# A nanobody against a Cytophagales DUF4440 domain-containing protein

The nanobody covered a largely nonpolar surface of a DUF4440 domain-containing protein from Cytophagales, formed by a helix, neighbouring loops and several strands. All structures and binding effects described here were computed, not measured.

Target sequence: MPTTATSIRDEIRRANDTFEASFARGDSAAIARLYTDGGVVLPTGMEPIQGTAGIQAFWQGAMEMGIKQVKLKTREVEELEDTAIELGNYTLFAGNGQQIDQGKYMVVWKEQGGHWKLHQDIWNTNIPAAS

Starting nanobody: QVQLAETGGGLVQPGGARTLSCAASESLSLIKRMGWYRQAPGKPRELVAEIDRYGTINYGDSLKGRFTISRDNAANTVNLQMNNLAPEDTALYYCNALKELFGLSKDYWGQGTQVTVSS

Predicted complex (target, then binder):
């Protein structure tokens, strides 16, 4: 049987691998380039942050606060022509590998310039709020 | 790194007014809360006023409603209007920014601006 073309799930995994590697080396510009030109992140407790410069500043800030590693695990992918929707789990680590946060995310992916890129990116923690 | 630049300090007569301004190097939308603290000689640093990104304001207990904090998102500044100043208000006034992401918190501080109320 001939090898089939790369699936959208494989392409998303490769982009997430790049996200993880870029984060580990402190390269917020590389992370921002993984988003579409009109991309948006939707963090808890903040207004939406749109565009490359804002997204870079957001992730740079996270690195400066002590987050050193991100692990992303894809659970589900739904492909809709030029759009894909990913549901996944994230884990954030400080130095020495200590876990800081764990949660879930949903990313709307769009193809831009022959590459699948993050278009809308929302997450929230699985860690219950302290009462 | 958030960098904070205070302006507006100086010498003022009792009963006078003064506006302090703090400019942030990042968009205020990336900052959870900004505020003003002060420290008089021999005293601990104390909260004067703070304002979060939603406009929620908290004032220090001893200020008797004389101070007003405001946020100007277009100018990327947080301002402290101080009225009816007294010698007891003489202090080094510091701008503070709190960032909070993913359950982590970090405070950033300016170098401070001196307000001196003549006795």
């Amino acid at each position: 049987m001939p090898t089939t073309a790369t699936s959208i799930r494989d392409e998303i995994r490769r982009a997430n691998d790049t996200f993880e590697a870029s984060f580990a080396r402190g390269d917020s510009a590389a992370i921002a380039r993984l988003y579409t030109d009109g991309g948006v992140v939707l963090p808890t407790g903040m207004e939406p942050i749109q565009g490359t410069a804002g997204i870079q500043a957001f992730w740079q800030g996270a690195m400066e606060m002590g987050i050193k590693q991100v692990k992303l695990k894809t659970r589900e992918v739904e492909e809709l022509e030029d759009t894909a929707i990913e549901l996944g789990n994230y884990t954030l680590f400080a130095g020495n590998g200590q876990q800081i946060d764990q949660g879930k995310y949903m990313v709307v992916w769009k193809e831009q310039g022959g590459h699948w890129k993050l278009h809308q990116d929302i997450w929230n923690t699985n860690i219950p709020a302290a009462s | 790194q958030v960098q904070l630049a205070e302006t507006g300090g100086g010498l003022v007569q009792p009963g006078g007014a003064r506006t302090l301004s703090c400019a942030a190097s990042e968009s205020l939308s990336l900052i959870k809360r900004m505020g003003w603290y002060r420290q008089a000689p021999g005293k601990p640093r104390e909260l004067v006023a703070e304002i979060d990104r939603y406009g929620t304001i908290n004032y220090g207990d001893s200020l008797k409603g004389r101070f007003t904090i405001s946020r100007d998102n277009a100018a990327n500044t947080v301002n402290l209007q101080m009225n009816n100043l007294a010698p007891e208000d003489t202090a080094l006034y510091y701008c503070n920014a709190l960032k909070e992401l993913f359950g982590l918190s970090k405070d950033y501080w300016g170098q401070g601006t001196q307000v001196t109320v003549s006795s």

Numbering ran sequentially along each chain, without an antibody scheme. Changed residues belong to the binder, and the residues they touched belong to the target. Each mutant was compared with the template, the best design up to that point.

## CDR3 and the target helix

The first mutant changed Arg53 to Phe, Glu100 to Tyr and Leu101 to Phe. Arg53 had hydrogen-bonded to the Gly45 backbone and touched Met46, Glu100 had grazed Met65, and Leu101 had rested on Phe58, Ala62 and Met65. Predicted recognition of the target was far poorer. No reliable pose emerged to show which change was responsible.

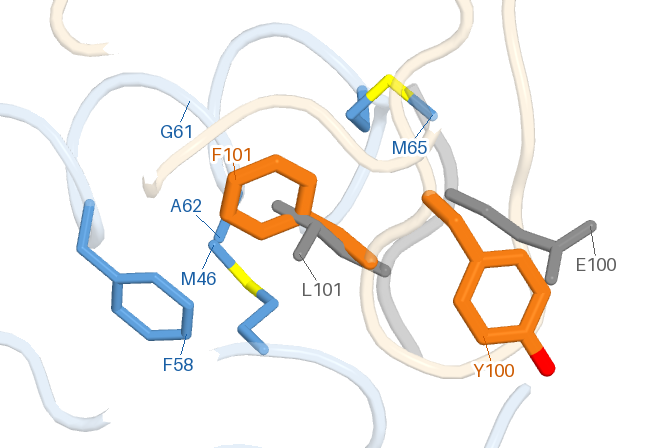
Leu101 to Phe and Glu100 to Tyr near target Met46, Phe58 and Met65, with old side chains gray, new ones orange and target residues blue. Each close-up shows one of several predicted models, with close polar atoms joined by dashes; some don't hold up in repeat predictions, and the text doesn't count them.

Leu101 to Phe was next combined with Ile57 to Thr and Gly103 to Gln, at two positions without steady contacts. The binder was predicted to bind more tightly, and this mutant became the template. Phe101 kept leucine's partners and added Met46 and Gly61, while Gln103 reached target Asp101 and Ile127. Thr57 stayed clear, and binder Lys106 gained Met65. The broader ring and longer side chain probably covered more surface, though neither was isolated.

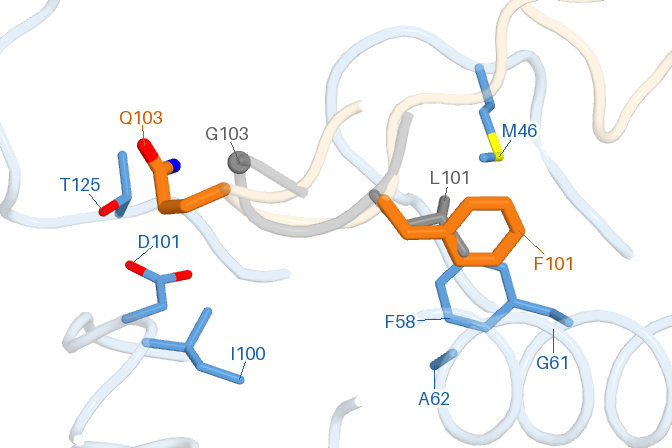
Leu101 to Phe and Gly103 to Gln near target Met46, Phe58, Gly61 and Asp101.

Tyr54 to Phe, Phe101 to Tyr and Phe102 to Met followed. Tyr54 had hydrogen-bonded to Glu47, Phe101 had lain along the helix, and Phe102 had sat among Phe58, Trp59, Ile67, Leu92 and Trp123. The modelled grip was far looser. Phe54 lost Glu47 and Met102 lost Phe58, although Tyr101 kept its partners. Flexible methionine may have filled the aromatic pocket less well than a ring.

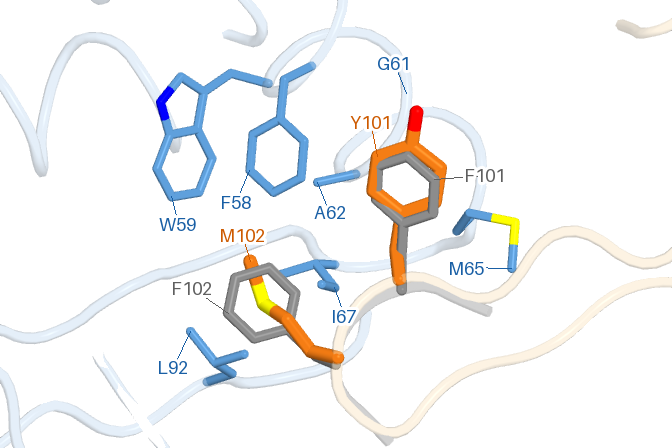
Phe102 to Met and Phe101 to Tyr near target Phe58, Trp59, Met65 and Leu92.

Another mutant carried Lys32 to Tyr, Phe101 to Leu and Ser105 to Arg. Lys32 had lacked a steady partner, Phe101 had bridged Met46 and the helix, and Ser105 had brushed Met65. Computed recognition was poorer. Leu101 gave up Met46 and Gly61, while Tyr32 and Arg105 added nothing, suggesting that the smaller side chain at 101 was the cost.

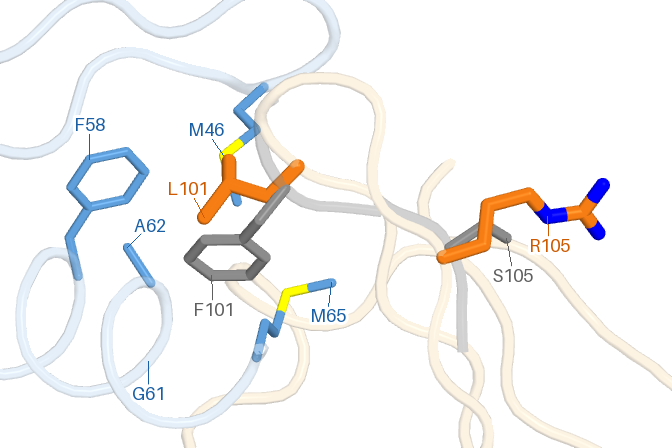
Phe101 to Leu and Ser105 to Arg near target Met46, Gly61 and Met65.

Phe101 to Pro, Phe102 to Tyr and Leu104 to Ala altered the helix contact, the pocket residue and a leucine touching Met65, Ile67 and Ile100. Predicted binding was much looser, with no dependable pose. Proline and alanine offered less nonpolar surface, and tyrosine's hydroxyl may have been hard to bury.

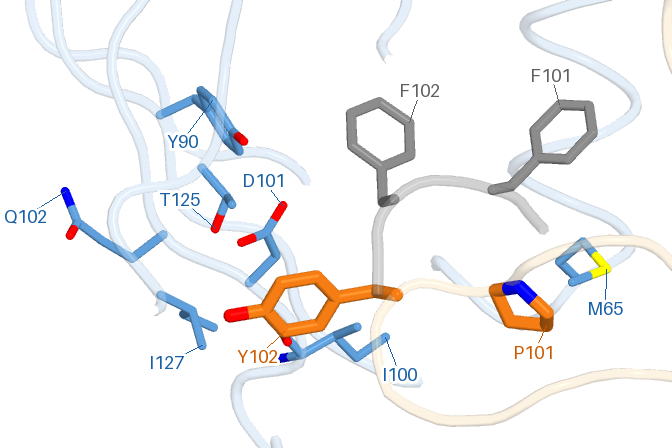
Phe102 to Tyr and Phe101 to Pro, overlaid on the earlier design's pose, near target Met65, Tyr90 and Ile100.

## CDR3 and the surface around target Met65

Phe101 to Tyr was paired with Leu104 to His, replacing two residues that had both touched Met65. The computed grip was far looser, and the binder's placement was uncertain. Both changes brought polar atoms to a greasy surface, a plausible penalty.

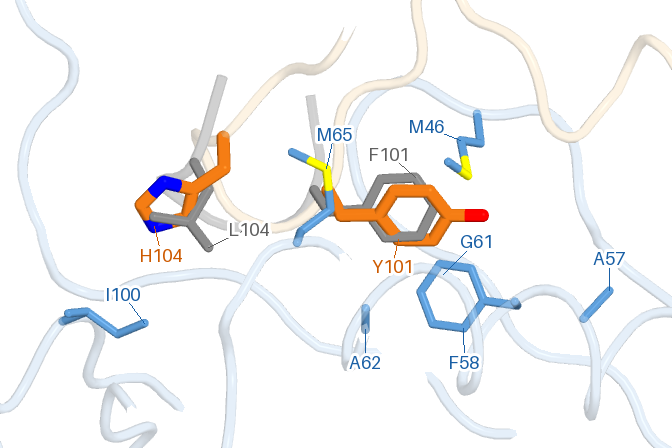
Phe101 to Tyr and Leu104 to His near target Phe58, Met65 and Ile100.

Phe101 to Tyr then accompanied Ser29 to Glu and Ser105 to Gly. The serines had only skimmed Met46 and Met65, respectively. Predicted recognition was poorer. Tyr101 preserved the ring's contacts and Gly105 still skimmed Met65, but Glu29 had no steady partner. Binder Leu30 lost Phe58, and Gln103 lost Ile127. These small losses may have added up.

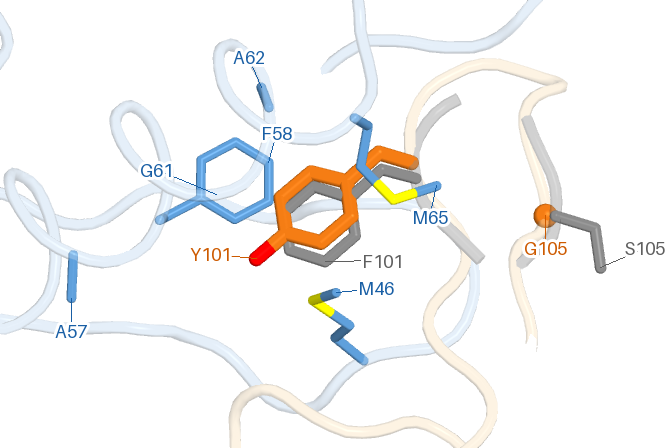
Phe101 to Tyr and Ser105 to Gly near target Met46, Phe58 and Met65.

Lys99 to Trp and Tyr108 to Trp enlarged residues that had respectively leaned on and grazed Met65. The binder was expected to bind much more loosely. No trustworthy pose was found, so crowding by the bulky rings remained only a guess.

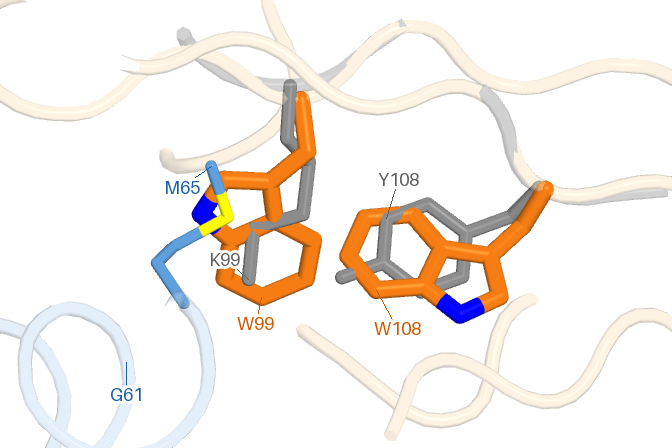
Lys99 to Trp and Tyr108 to Trp near target Gly61 and Met65.

Phe101 to Tyr and Phe102 to Tyr added hydroxyls at the helix and in the pocket, while Tyr108 to Ile replaced a glancing Met65 contact. The predicted grip was far looser, without a settled pose. Burying a hydroxyl with no hydrogen-bond partner is costly, which might explain why both Tyr102 mutants fared badly.

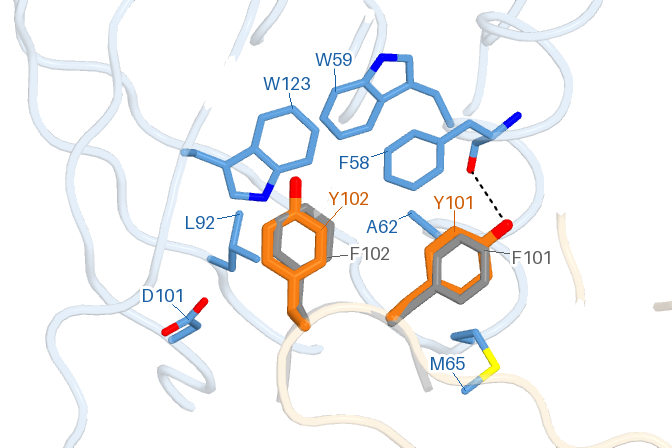
Phe102 to Tyr and Phe101 to Tyr near target Phe58, Trp59, Leu92 and Trp123.

Lys32 to Tyr and Phe101 to Leu returned alongside Gln103 to Gly. Lys32 had been unengaged, Phe101 had spanned Met46 and the helix, and Gln103 had touched target Asp101 and Ile127. Modelled recognition was poorer. Leu101 again lost Met46 and Gly61, and neither Tyr32 nor Gly103 held a contact. New contacts from binder Leu30 to Met46 and Tyr54 to Gly45 apparently did not compensate.

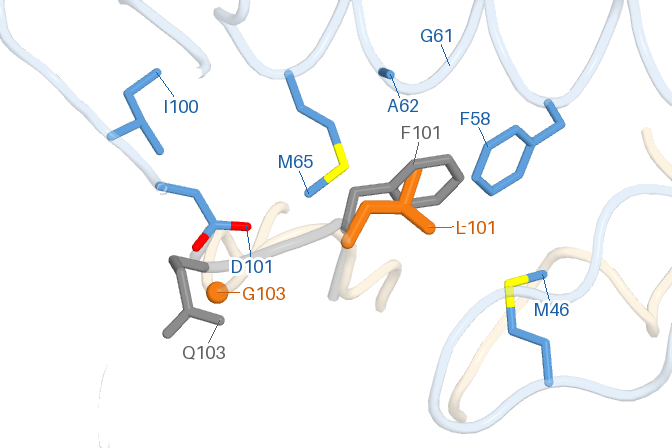
Phe101 to Leu and Gln103 to Gly near target Met46, Gly61 and Asp101.

## The target's Gly45 loop and the neighbouring helix

Ser29 to Met, Lys32 to Phe and Arg53 to Phe came together. Ser29 had grazed Met46, Lys32 had lacked a partner, and Arg53 had touched Met46 and hydrogen-bonded to Gly45. Predicted binding was tighter, and all three changes entered the template. Phe32 lay against Gly45, Phe53 covered Gly45 and Met46, and Met29 brushed Met46, Pro48 and Ile49. Glycine leaves its backbone exposed to flat rings, and that packing may have outweighed the lost hydrogen bond. Phe53 and Phe101 were now both in the template, making Tyr100 a suspect in the first mutant.

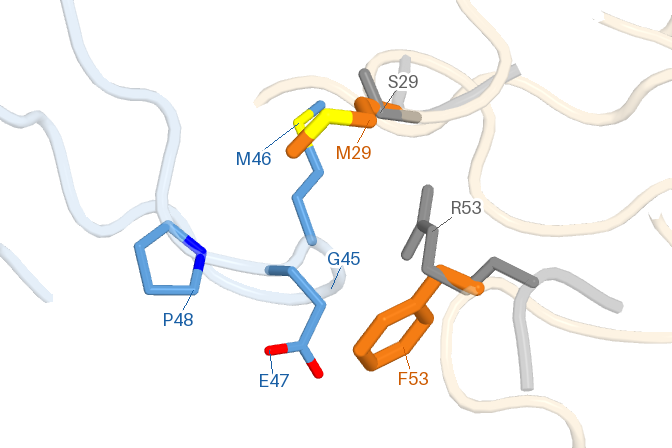
Arg53 to Phe and Ser29 to Met near target Gly45, Met46 and Pro48.

Phe53 to Lys and Lys106 to Leu replaced the ring over Gly45 and Met46 and a contact with Met65. The computed grip was far looser, and no credible pose formed. Lysine probably covered the loop poorly, but arginine had been tolerated at 53, so charge alone was an unlikely cause.

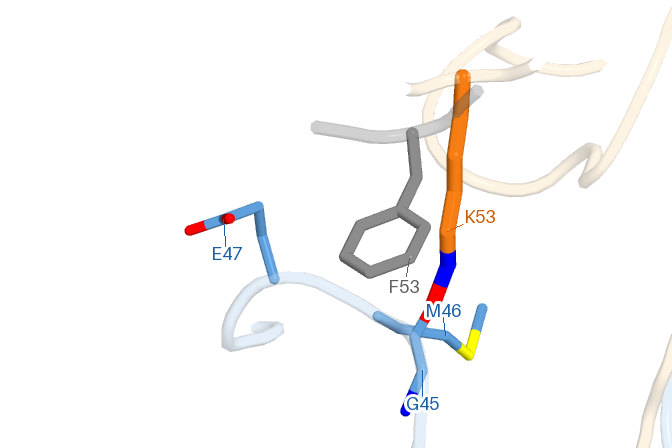
Phe53 to Lys near target Gly45, Met46 and Glu47.

Phe32 to Thr, Phe53 to Val and Phe101 to Leu removed the rings at Gly45, Met46 and the helix. Predicted recognition was poorer. Thr32 and Val53 only skimmed the loop, Leu101 lost Met46 and Gly61, and binder Lys106 left Met65. The shorter side chains seemingly lacked the reach.

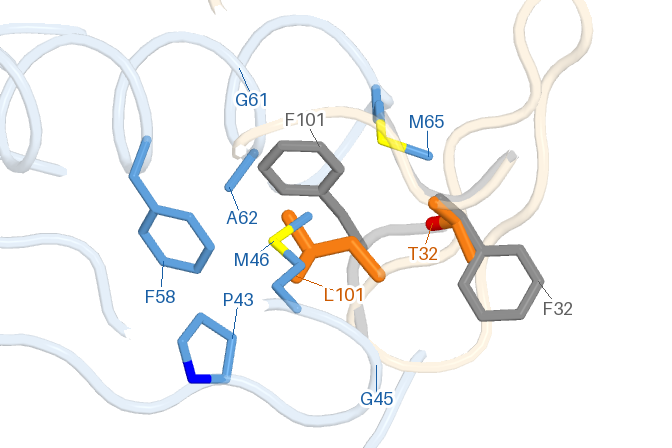
Phe101 to Leu and Phe32 to Thr near target Gly45, Met46 and Gly61.

Leu30 to Gln and Phe53 to Met changed residues that had rested on Ala57 and Phe58 and on Gly45 and Met46, respectively. Modelled binding was much looser. Met53 kept its partners, but Gln30 shifted to Ile49. Although binder Met29 gained a backbone hydrogen bond to Glu47, Gln1 lost its bond to Glu64, Lys99 lost Met65 and Phe101 lost Met46. A polar residue at 30 may have unsettled the fit against the helix.

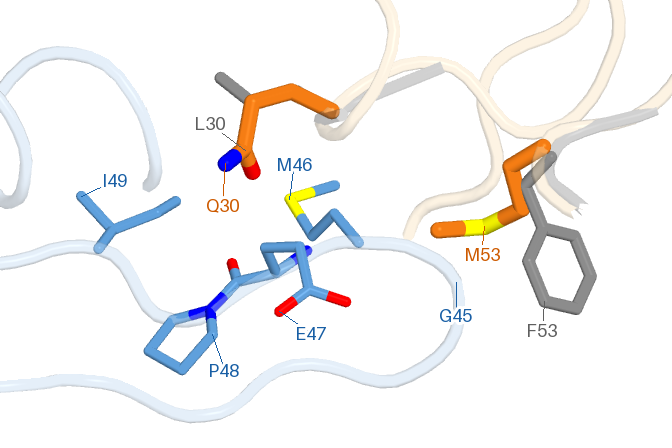
Leu30 to Gln and Phe53 to Met, with the old binder overlaid on the new pose, near target Gly45, Met46 and Ile49.

Phe101 to Leu and Gln103 to Gly restored the starting residues at the contacts with the helix and target Asp101. The predicted grip was far looser. Leu101 kept Met46 this time but lost Gly61, Gly103 had no steady partner, and binder Phe32 left Gly45. This supported the value of Phe101 and Gln103 as a pair.

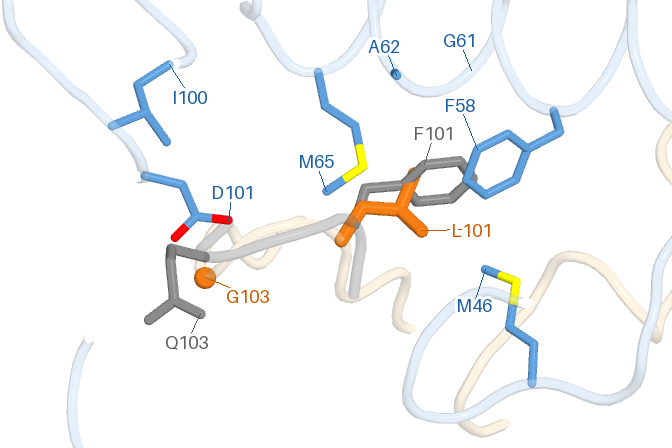
Phe101 to Leu and Gln103 to Gly near target Met46, Gly61 and Asp101.

Leu30 to Asn, Tyr54 to Lys and Leu104 to Ile were combined. Leu30 had touched Ala57 and Phe58, Tyr54 had by now only grazed Glu47, and Leu104 had met Met65, Gly66, Ile67 and Ile100. Computed recognition was far poorer, with the pose unresolved. Polarity at 30 was again a possible cause, as was isoleucine's different branching.

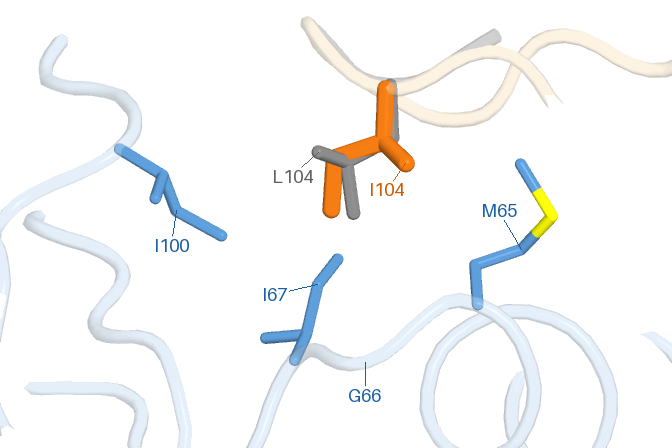
Leu104 to Ile near target Met65, Gly66, Ile67 and Ile100.

Tyr54 to Ser and Ser105 to Arg altered light contacts with Glu47 and Met65, respectively. The binder was predicted to bind more tightly, and both changes were kept. The new residues touched the same partners just as lightly, so the contacts did not explain the gain.

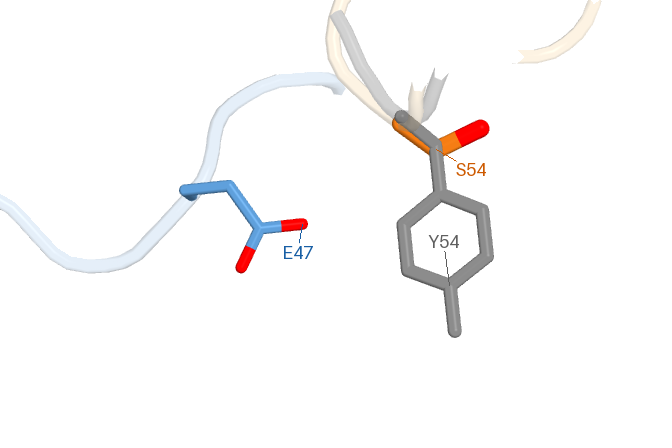
Tyr54 to Ser beside target Glu47.

## The whole interface

That last mutant was the best overall, with a confidently modelled interface and far better predicted binding than the start. It carried Met29, Phe32, Phe53, Ser54, Thr57, Phe101, Gln103 and Arg105.

Final nanobody: QVQLAETGGGLVQPGGARTLSCAASESLMLIFRMGWYRQAPGKPRELVAEIDFSGTTNYGDSLKGRFTISRDNAANTVNLQMNNLAPEDTALYYCNALKEFFQLRKDYWGQGTQVTVSS

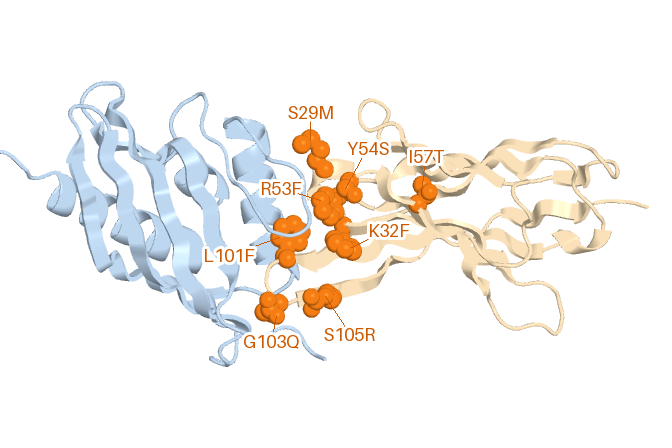
The final complex, with the target pale blue, the binder pale orange and side chains differing from the start as orange spheres.

The predictions favored a nonpolar CDR3 core: Phe101 across target Met46 and the helix, Phe102 in the pocket lined by Phe58, Trp59, Ile67, Tyr90, Leu92 and Trp123, and Leu104 against Met65, Ile67 and Ile100. Around it, they favored binder Leu30 on the helix, flat rings at 32 and 53 over target Gly45, Gln103 reaching target Asp101, and the long side chains of Lys99 and Lys106 beside Met65. Binder positions 54 and 105, at the rim, accepted polar residues.

Although changes were never tested singly, the predictions argued against polar substitutions at binder positions 30, 101, 102 and 104, smaller side chains in place of the phenylalanines, and tryptophans at 99 and 108 together.